Substitutions in a minibinder against a bacterial DUF4157 domain-containing protein

Target, a DUF4157 domain-containing protein (possibly a single domain of it): MTILEQFDFLLPLASSWAEEQESMILRDGIALTEPRMVDAHTLGVGQPEEVRLLKVDAIPLSKDPFLQKAAQDTRLLSPLTTGLTLRYGIFIRSDCWGGRGLIAHELVHTTQYEKLGGITPFLKQYLYECITIGYPEAPMEQEAIKESSKLIEKPCGS

Starting minibinder, 65 residues: MTLEELLAEVKRQLYEAFKEYLRLMREARERGDSEEVLERIRQKYKKIIDALYNAIDEIDEAIRQ

Predicted structure:
């Protein structure tokens, strides 16, 4: 069976994993600095005060074998992944810590979570795009690239 | 039972296996069960679900003939 044929089964697994990761990041992460709060407002994050960043040596992978197989097949969450957004929880890989462009990119995903109404609606659209169109060509990923690039081209409001 | 009816039944069993897997994992986490218990559930359902996928593939091949 193809990954798209499995989508109805994979989505609840992915949603559960994402909720667990967000919960952990919100518990252990740190709030945005003032300059990053300004960036979040500019990007349209509705509740930037809820955002937490967690520094990790590597972005965690699920221990669920069905999600692992899906991640391999879609090439999502590779060893090259530098950041990952779970609604208000954001992992940042330690060797990229403090990167304004990376944080801006992940904050665009936070806006997408907000607009779609939570983790499951976001994943339903984002994963469908990645499966059917591809990564990084998925429209939601291209939006994150475009909007963060626009922000970085502006002088930082220090 | 036709091959098409058998395929539909095996797909139904696959759906139920995933639902049961999700339920068991959620309940085990809520109880605070150890990682060893969680891994045992993962391995059990990996075997069950892989077997159902293989059966589906075999039935699909038989229908195409």
């Amino acid at each position: 069976m193809t990954i798209l044929e499995q989508f109805d089964f994979l989505l609840p697994l992915a949603s559960s994993w994402a909720e667990e990761q967000e919960s952990m990041i919100l518990r252990d992460g740190i709030a945005l600095t003032e300059p990053r709060m300004v960036d979040a407002h500019t990007l349209g994050v509705g509740q930037p005060e809820e955002v937490r960043l967690l520094k990790v040596d590597a972005i965690p992978l699920s221990k669920d074998p069905f999600l692992q197989k899906a991640a391999q097949d879609t090439r999502l969450l590779s060893p090259l992944t530098t950041g990952l957004t779970l609604r208000y929880g954001i992992f940042i890989r330690s060797d990229c810590w403090g990167g304004r462009g990376l944080i801006a990119h992940e904050l665009v995903h936070t806006t997408q979570y907000e607009k779609l109404g939570g983790i499951t609606p976001f994943l339903k659209q984002y994963l469908y795009e990645c499966i059917t169109i591809g990564y990084p060509e998925a429209p939601m990923e291209q939006e994150a690239i475009k909007e963060s690039s626009k922000l970085i081209e502006k002088p930082c409001g220090s | 039972m036709t091959l098409e009816e058998l395929l539909a039944e095996v797909k139904r069993q696959l759906y139920e296996a995933f639902k049961e897997y999700l339920r068991l994992m959620r309940e085990a986490r809520e109880r605070g069960d150890s990682e060893e218990v969680l891994e045992r559930i993962r391995q059990k359902y990996k075997k069950i679900i892989d077997a159902l996928y293989n059966a589906i593939d075999e039935i699909d091949e038989a229908i195409r003939q």

All structures and binding effects here were computed, and it would take experiments to confirm them.

The first step was F18->Y in binder helix 1, and the variant was predicted to behave much like the starting design. Either ring lay against target F9 and F66, so the added hydroxyl seemed to be tolerated without contributing anything. The starting design remained the reference, meaning the best design so far, on which each substitution was made and against which it was judged.

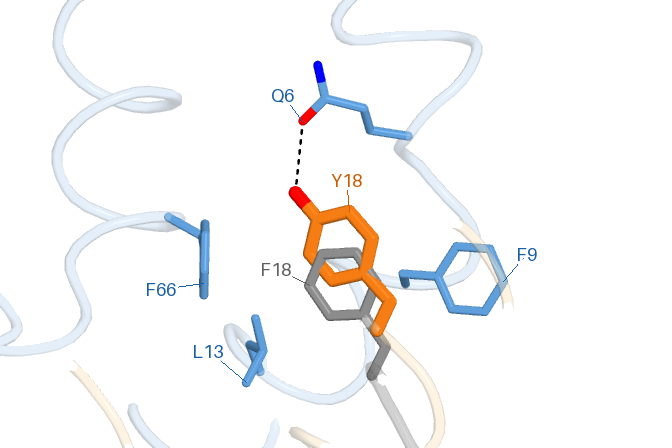
F18->Y with target Q6, F9, L13 and F66, showing the old side chain in gray, the new one in orange and target residues in blue. Only one of the repeated predictions is pictured each time, with dashes for its possible hydrogen bonds; the description keeps to bonds found in a majority of the models.

Under E35->D, in helix 2, predicted binding was preserved. The glutamate had formed a salt bridge with target K63, whereas aspartate, one methylene shorter, only grazed that lysine. This suggested that the bridge was worth little, as is common for charge pairs exposed to water. The reference kept E35.

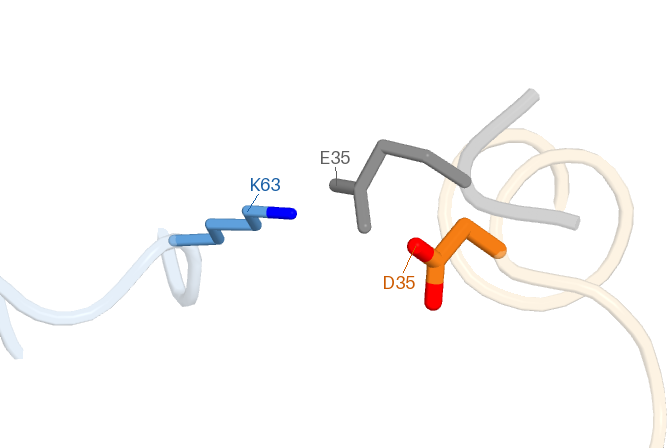
E35->D beside target K63.

The I49->F variant, also in helix 2, was expected to bind worse. Isoleucine had rested against target F66, and with phenylalanine the binder could no longer be placed reliably on the target. A rigid ring may have been too bulky for that space, though there were no dependable new contacts to check this against. I49 stayed.

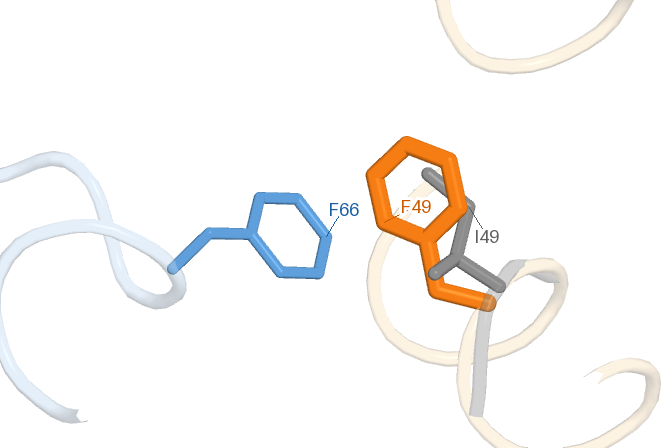
I49->F near target F66, with the variant laid onto the reference pose.

After E35->Q, the computed affinity was about the same. Glutamine kept the length of glutamate but dropped its charge, and the salt bridge to target K63 gave way to a marginal contact. Together with the aspartate result, this implied that the interface did not depend on that bridge. The reference was unchanged.

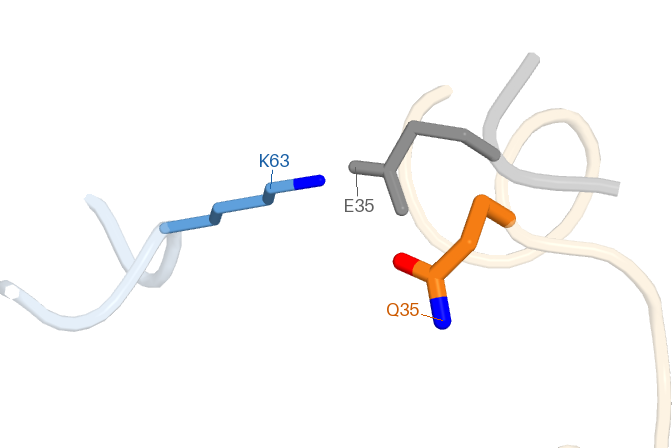
E35->Q beside target K63.

Variant F18->L was modelled as a compromised binder. Phenylalanine had contacted target F9 and F66, while the leucine variant had no trustworthy bound arrangement. Since tyrosine had been tolerated here, being hydrophobic was apparently not enough: the position seemed to need a broad aromatic ring to meet the target's rings. F18 was retained.

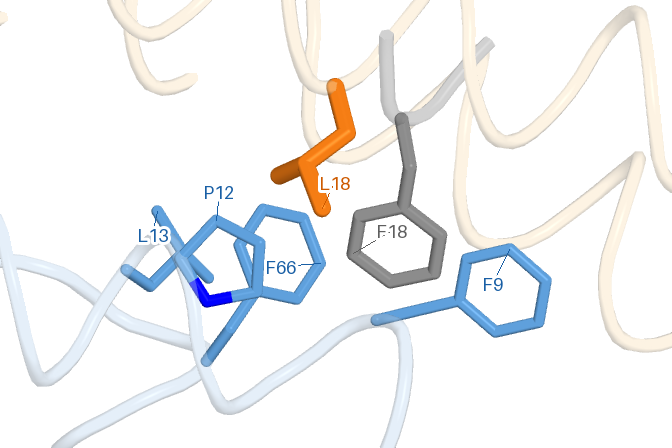
F18->L among target F9, P12, L13 and F66.

Predicted binding under L22->F, in helix 1, was essentially unchanged. Phenylalanine sat against target P12 and L13 just as leucine had. This patch of target helix apparently had room for a ring, but the extra nonpolar bulk brought no clear benefit, and the substitution was not adopted.

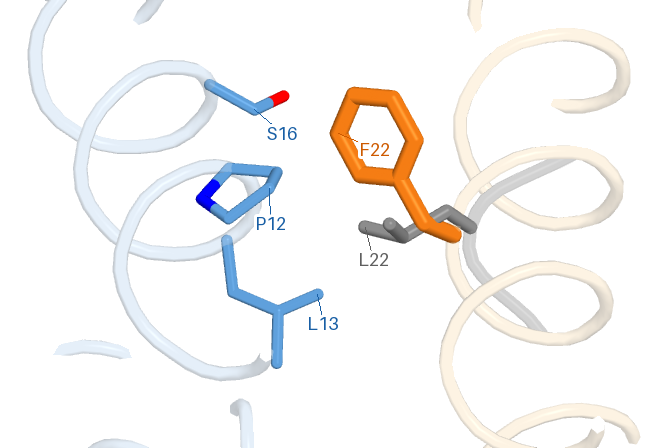
L22->F with target P12, L13 and S16.

The K19->Y variant, in helix 1, was predicted to bind better. Neither lysine nor tyrosine made a persistent contact with the target, so the contacts did not explain the gain. An indirect effect on the binder's charge or on neighboring side chains was possible. The variant with Y19 became the reference.

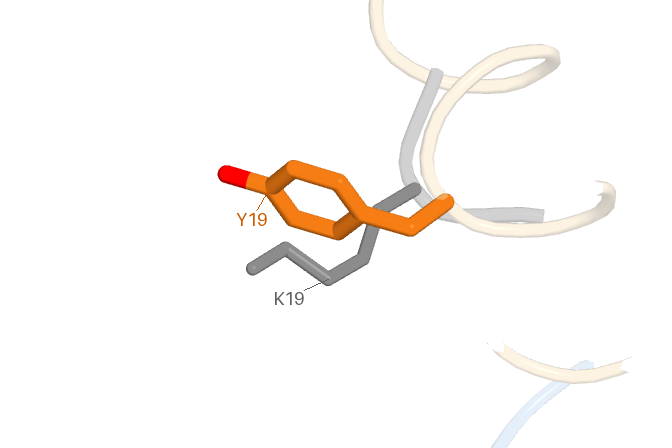
K19->Y, with no target residue near enough to be drawn.

After K46->F, in helix 2, the estimated affinity was lower. Lysine had leaned on target P65, and phenylalanine reached both P65 and F66, so touching more of the target did not make a better design. The ring may have disturbed the fit around F66, or the lysine's charge and flexibility may have mattered. K46 stayed.

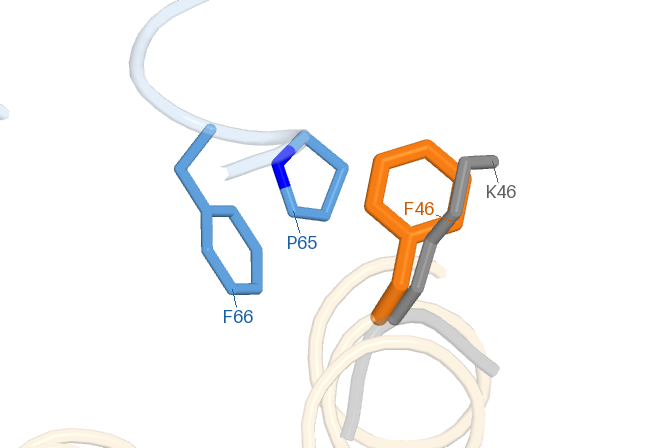
K46->F next to target P65 and F66.

Variant Y15->R, in helix 1, was computed to be about equivalent to the reference. In that reference Y15 had no lasting target contact, although it had met target F9 in the starting design. Arginine did lie against F9, but regaining the contact made no evident difference, and the substitution was not carried forward.

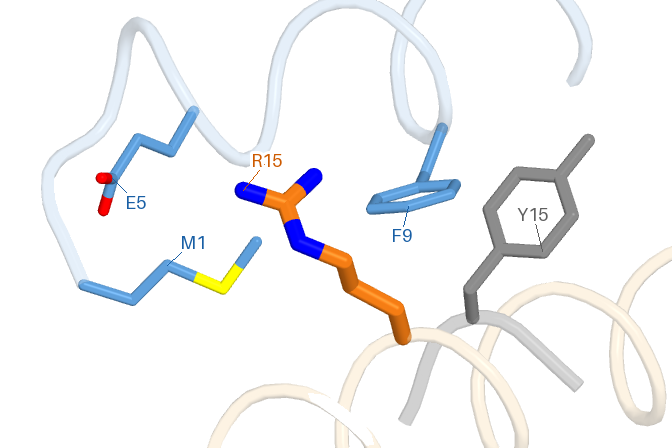
Y15->R with target M1, E5 and F9.

Under Y45->R, in helix 2, modelled binding was impaired. Tyrosine had only brushed target F66, yet the arginine variant could not be positioned on the target with any certainty. So faint a contact hardly accounted for the loss. Perhaps the ring supported the binder's own helices or nearby interface residues in a way a flexible, charged side chain could not. Y45 was kept.

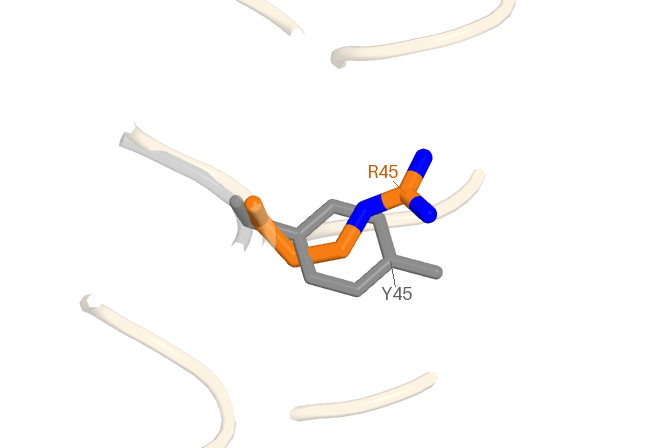
Y45->R, with no target residue within drawing range.

The L22->Y variant was expected to bind more tightly. Tyrosine kept leucine's contacts with target P12 and L13 and added a hydrogen bond to the backbone of target F9. Phenylalanine had supplied the ring alone without a gain, which pointed to the hydroxyl as the useful part, although that step had preceded the arrival of Y19. The new reference carried Y19 and Y22.

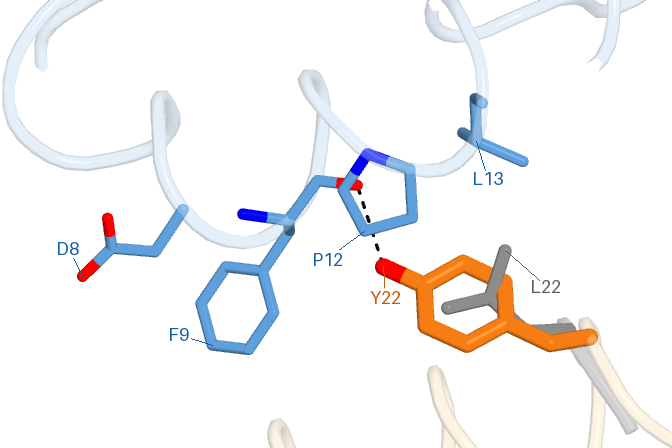
L22->Y with target D8, F9, P12 and L13.

After Y53->M, in helix 2, the predicted affinity was about level with the reference. Tyrosine had touched target M1 and Q6, while methionine touched only Q6. In this background a flexible nonpolar side chain seemed an adequate stand-in, but it offered no advantage, and Y53 remained.

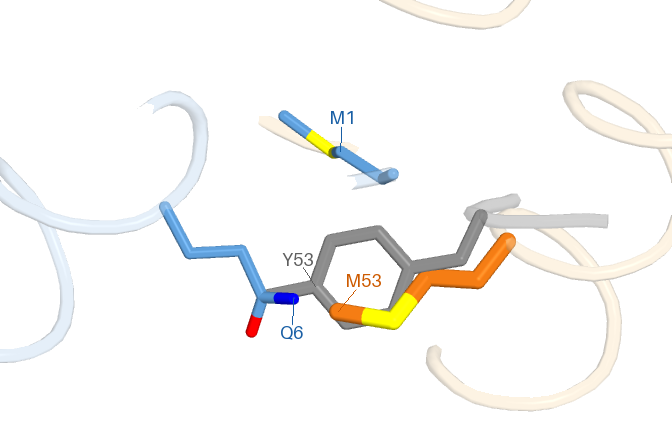
Y53->M beside target M1 and Q6.

Variant L14->W, in helix 1, was modelled as a severely compromised binder. Leucine had nestled against target M1 and F9, and with tryptophan no credible binding mode emerged. The likely reading was that the large indole did not fit a space suited to a compact aliphatic side chain. The reference kept L14.

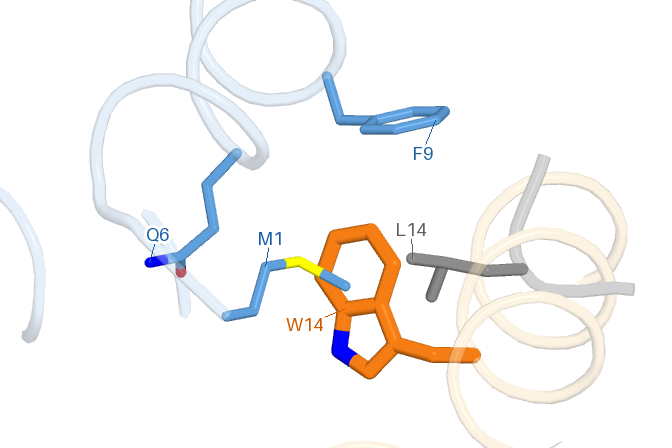
L14->W with target M1, Q6 and F9.

Predicted binding under Y15->S was improved. Tyrosine contacted target F9 in the current reference, and serine did too, so the contacts alone gave no reason. Since the long arginine had been no better than tyrosine, a small side chain may have let helix 1 settle more comfortably against the target. S15 joined Y19 and Y22 in the reference.

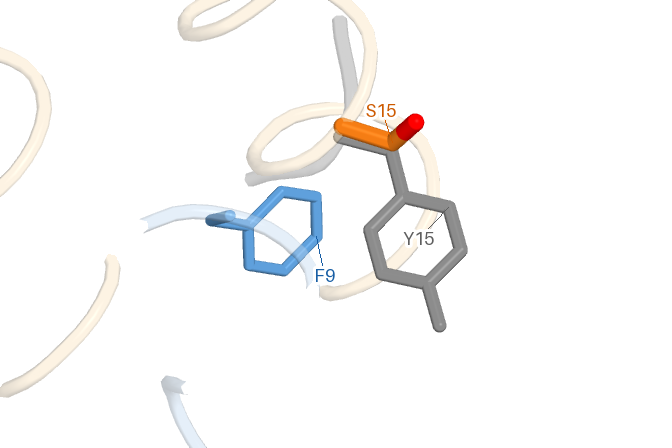
Y15->S beside target F9.

The K46->F variant, now built on the reference with S15, Y19 and Y22, was predicted to bind far worse. As before, lysine contacted target P65 and phenylalanine extended to F66 as well. A loss in both backgrounds suggested that the ring was a poor replacement at this site, however attractive an aromatic neighbor for F66 might look. It was discarded.

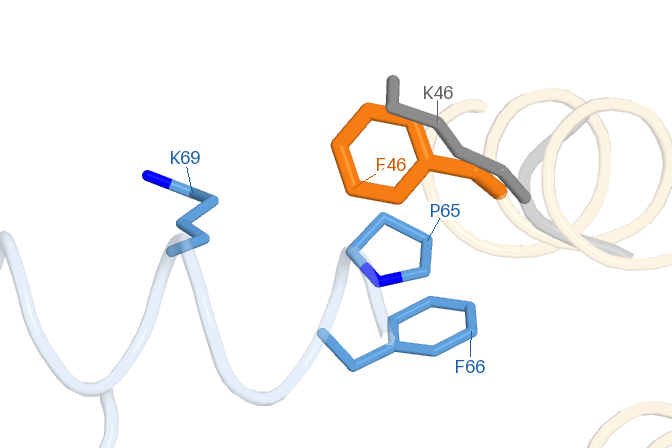
K46->F with target P65, F66 and K69.

After Y53->M on this same reference, the computed affinity was lower. Methionine kept tyrosine's contacts with target M1 and Q6, but elsewhere binder Y22 lost its hydrogen bond to the backbone of target F9. A small shift of the binder could have explained why a substitution that was neutral before S15 now carried a cost. Y53 was retained.

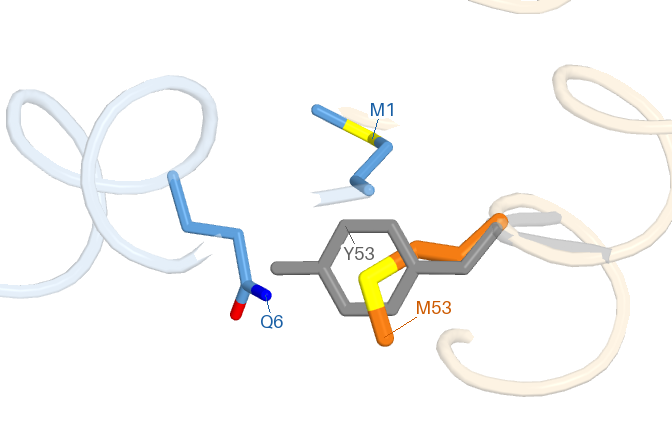
Y53->M with target M1 and Q6.

Variant I49->F, made on the current reference, was predicted to behave as a much poorer binder. Isoleucine had again rested against target F66, and the phenylalanine variant again lacked a reliable placement. The substitutions gained in helix 1 had apparently made no room for a ring here, and I49 stayed.

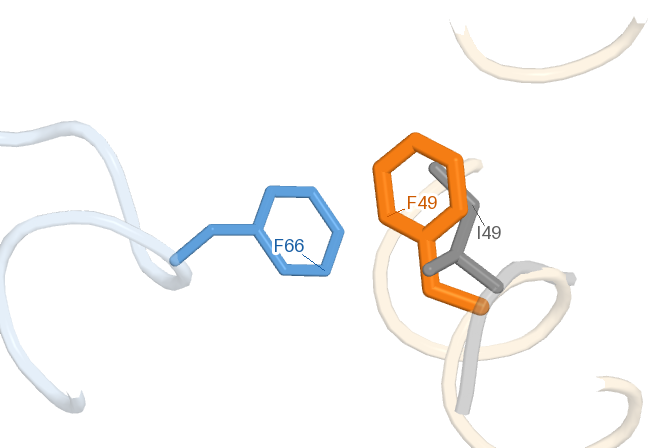
I49->F near target F66, with the variant superimposed on the reference pose.

The best design overall combined Y15->S, K19->Y and L22->Y. It was predicted to bind far better than the starting design, and its interface was modelled with confidence.

Final sequence: MTLEELLAEVKRQLSEAFYEYYRLMREARERGDSEEVLERIRQKYKKIIDALYNAIDEIDEAIRQ

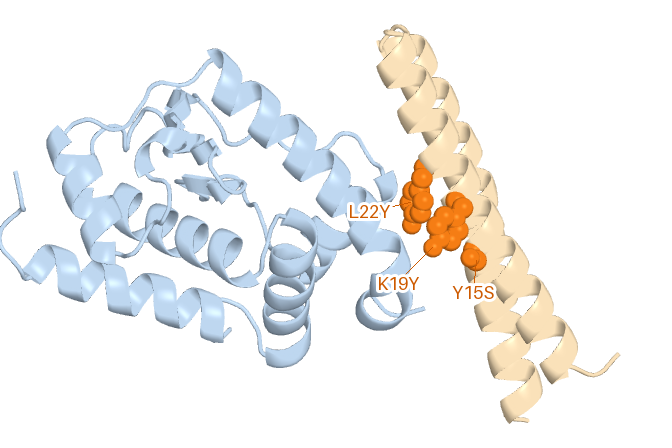
The whole final complex, with the target in pale blue, the binder in pale orange and the side chains from Y15->S, K19->Y and L22->Y as orange spheres.

Taken together, the predictions favored a binder that covered the target's nonpolar residues M1, F9, P12, L13, P65 and F66 with side chains of well-matched size. On binder helix 1, that meant a compact L14 against target M1 and F9, an aromatic ring at position 18 against target F9 and F66, and a small serine at 15. Tyrosine was preferred at 22, where it covered target P12 and L13 and hydrogen bonded to the F9 backbone, and also at 19, for reasons the contacts did not reveal. On helix 2, the favored residues were I49 against target F66, K46 against target P65 and Y53 against target M1 and Q6, with Y45 possibly playing a supporting role.

Other binder residues contributed to the final interface but were never varied, so their preferences remained unknown. Y21 met target L13 and F66 and hydrogen bonded to target D64, R29 formed a salt bridge with target E20, and R42 lay along target K63 and P65. I56 touched target M1, whose backbone formed a hydrogen bond with binder D57. The salt bridge from binder E35 to target K63 was tested and appeared dispensable.

The predictions argued against putting large rings at binder positions 14, 46 and 49, and against trading the existing rings for leucine at 18, arginine at 45 or, once S15 was present, methionine at 53. They favored keeping the close nonpolar fit around target F9 and F66 and supplementing it with a hydrogen bond to the target's backbone.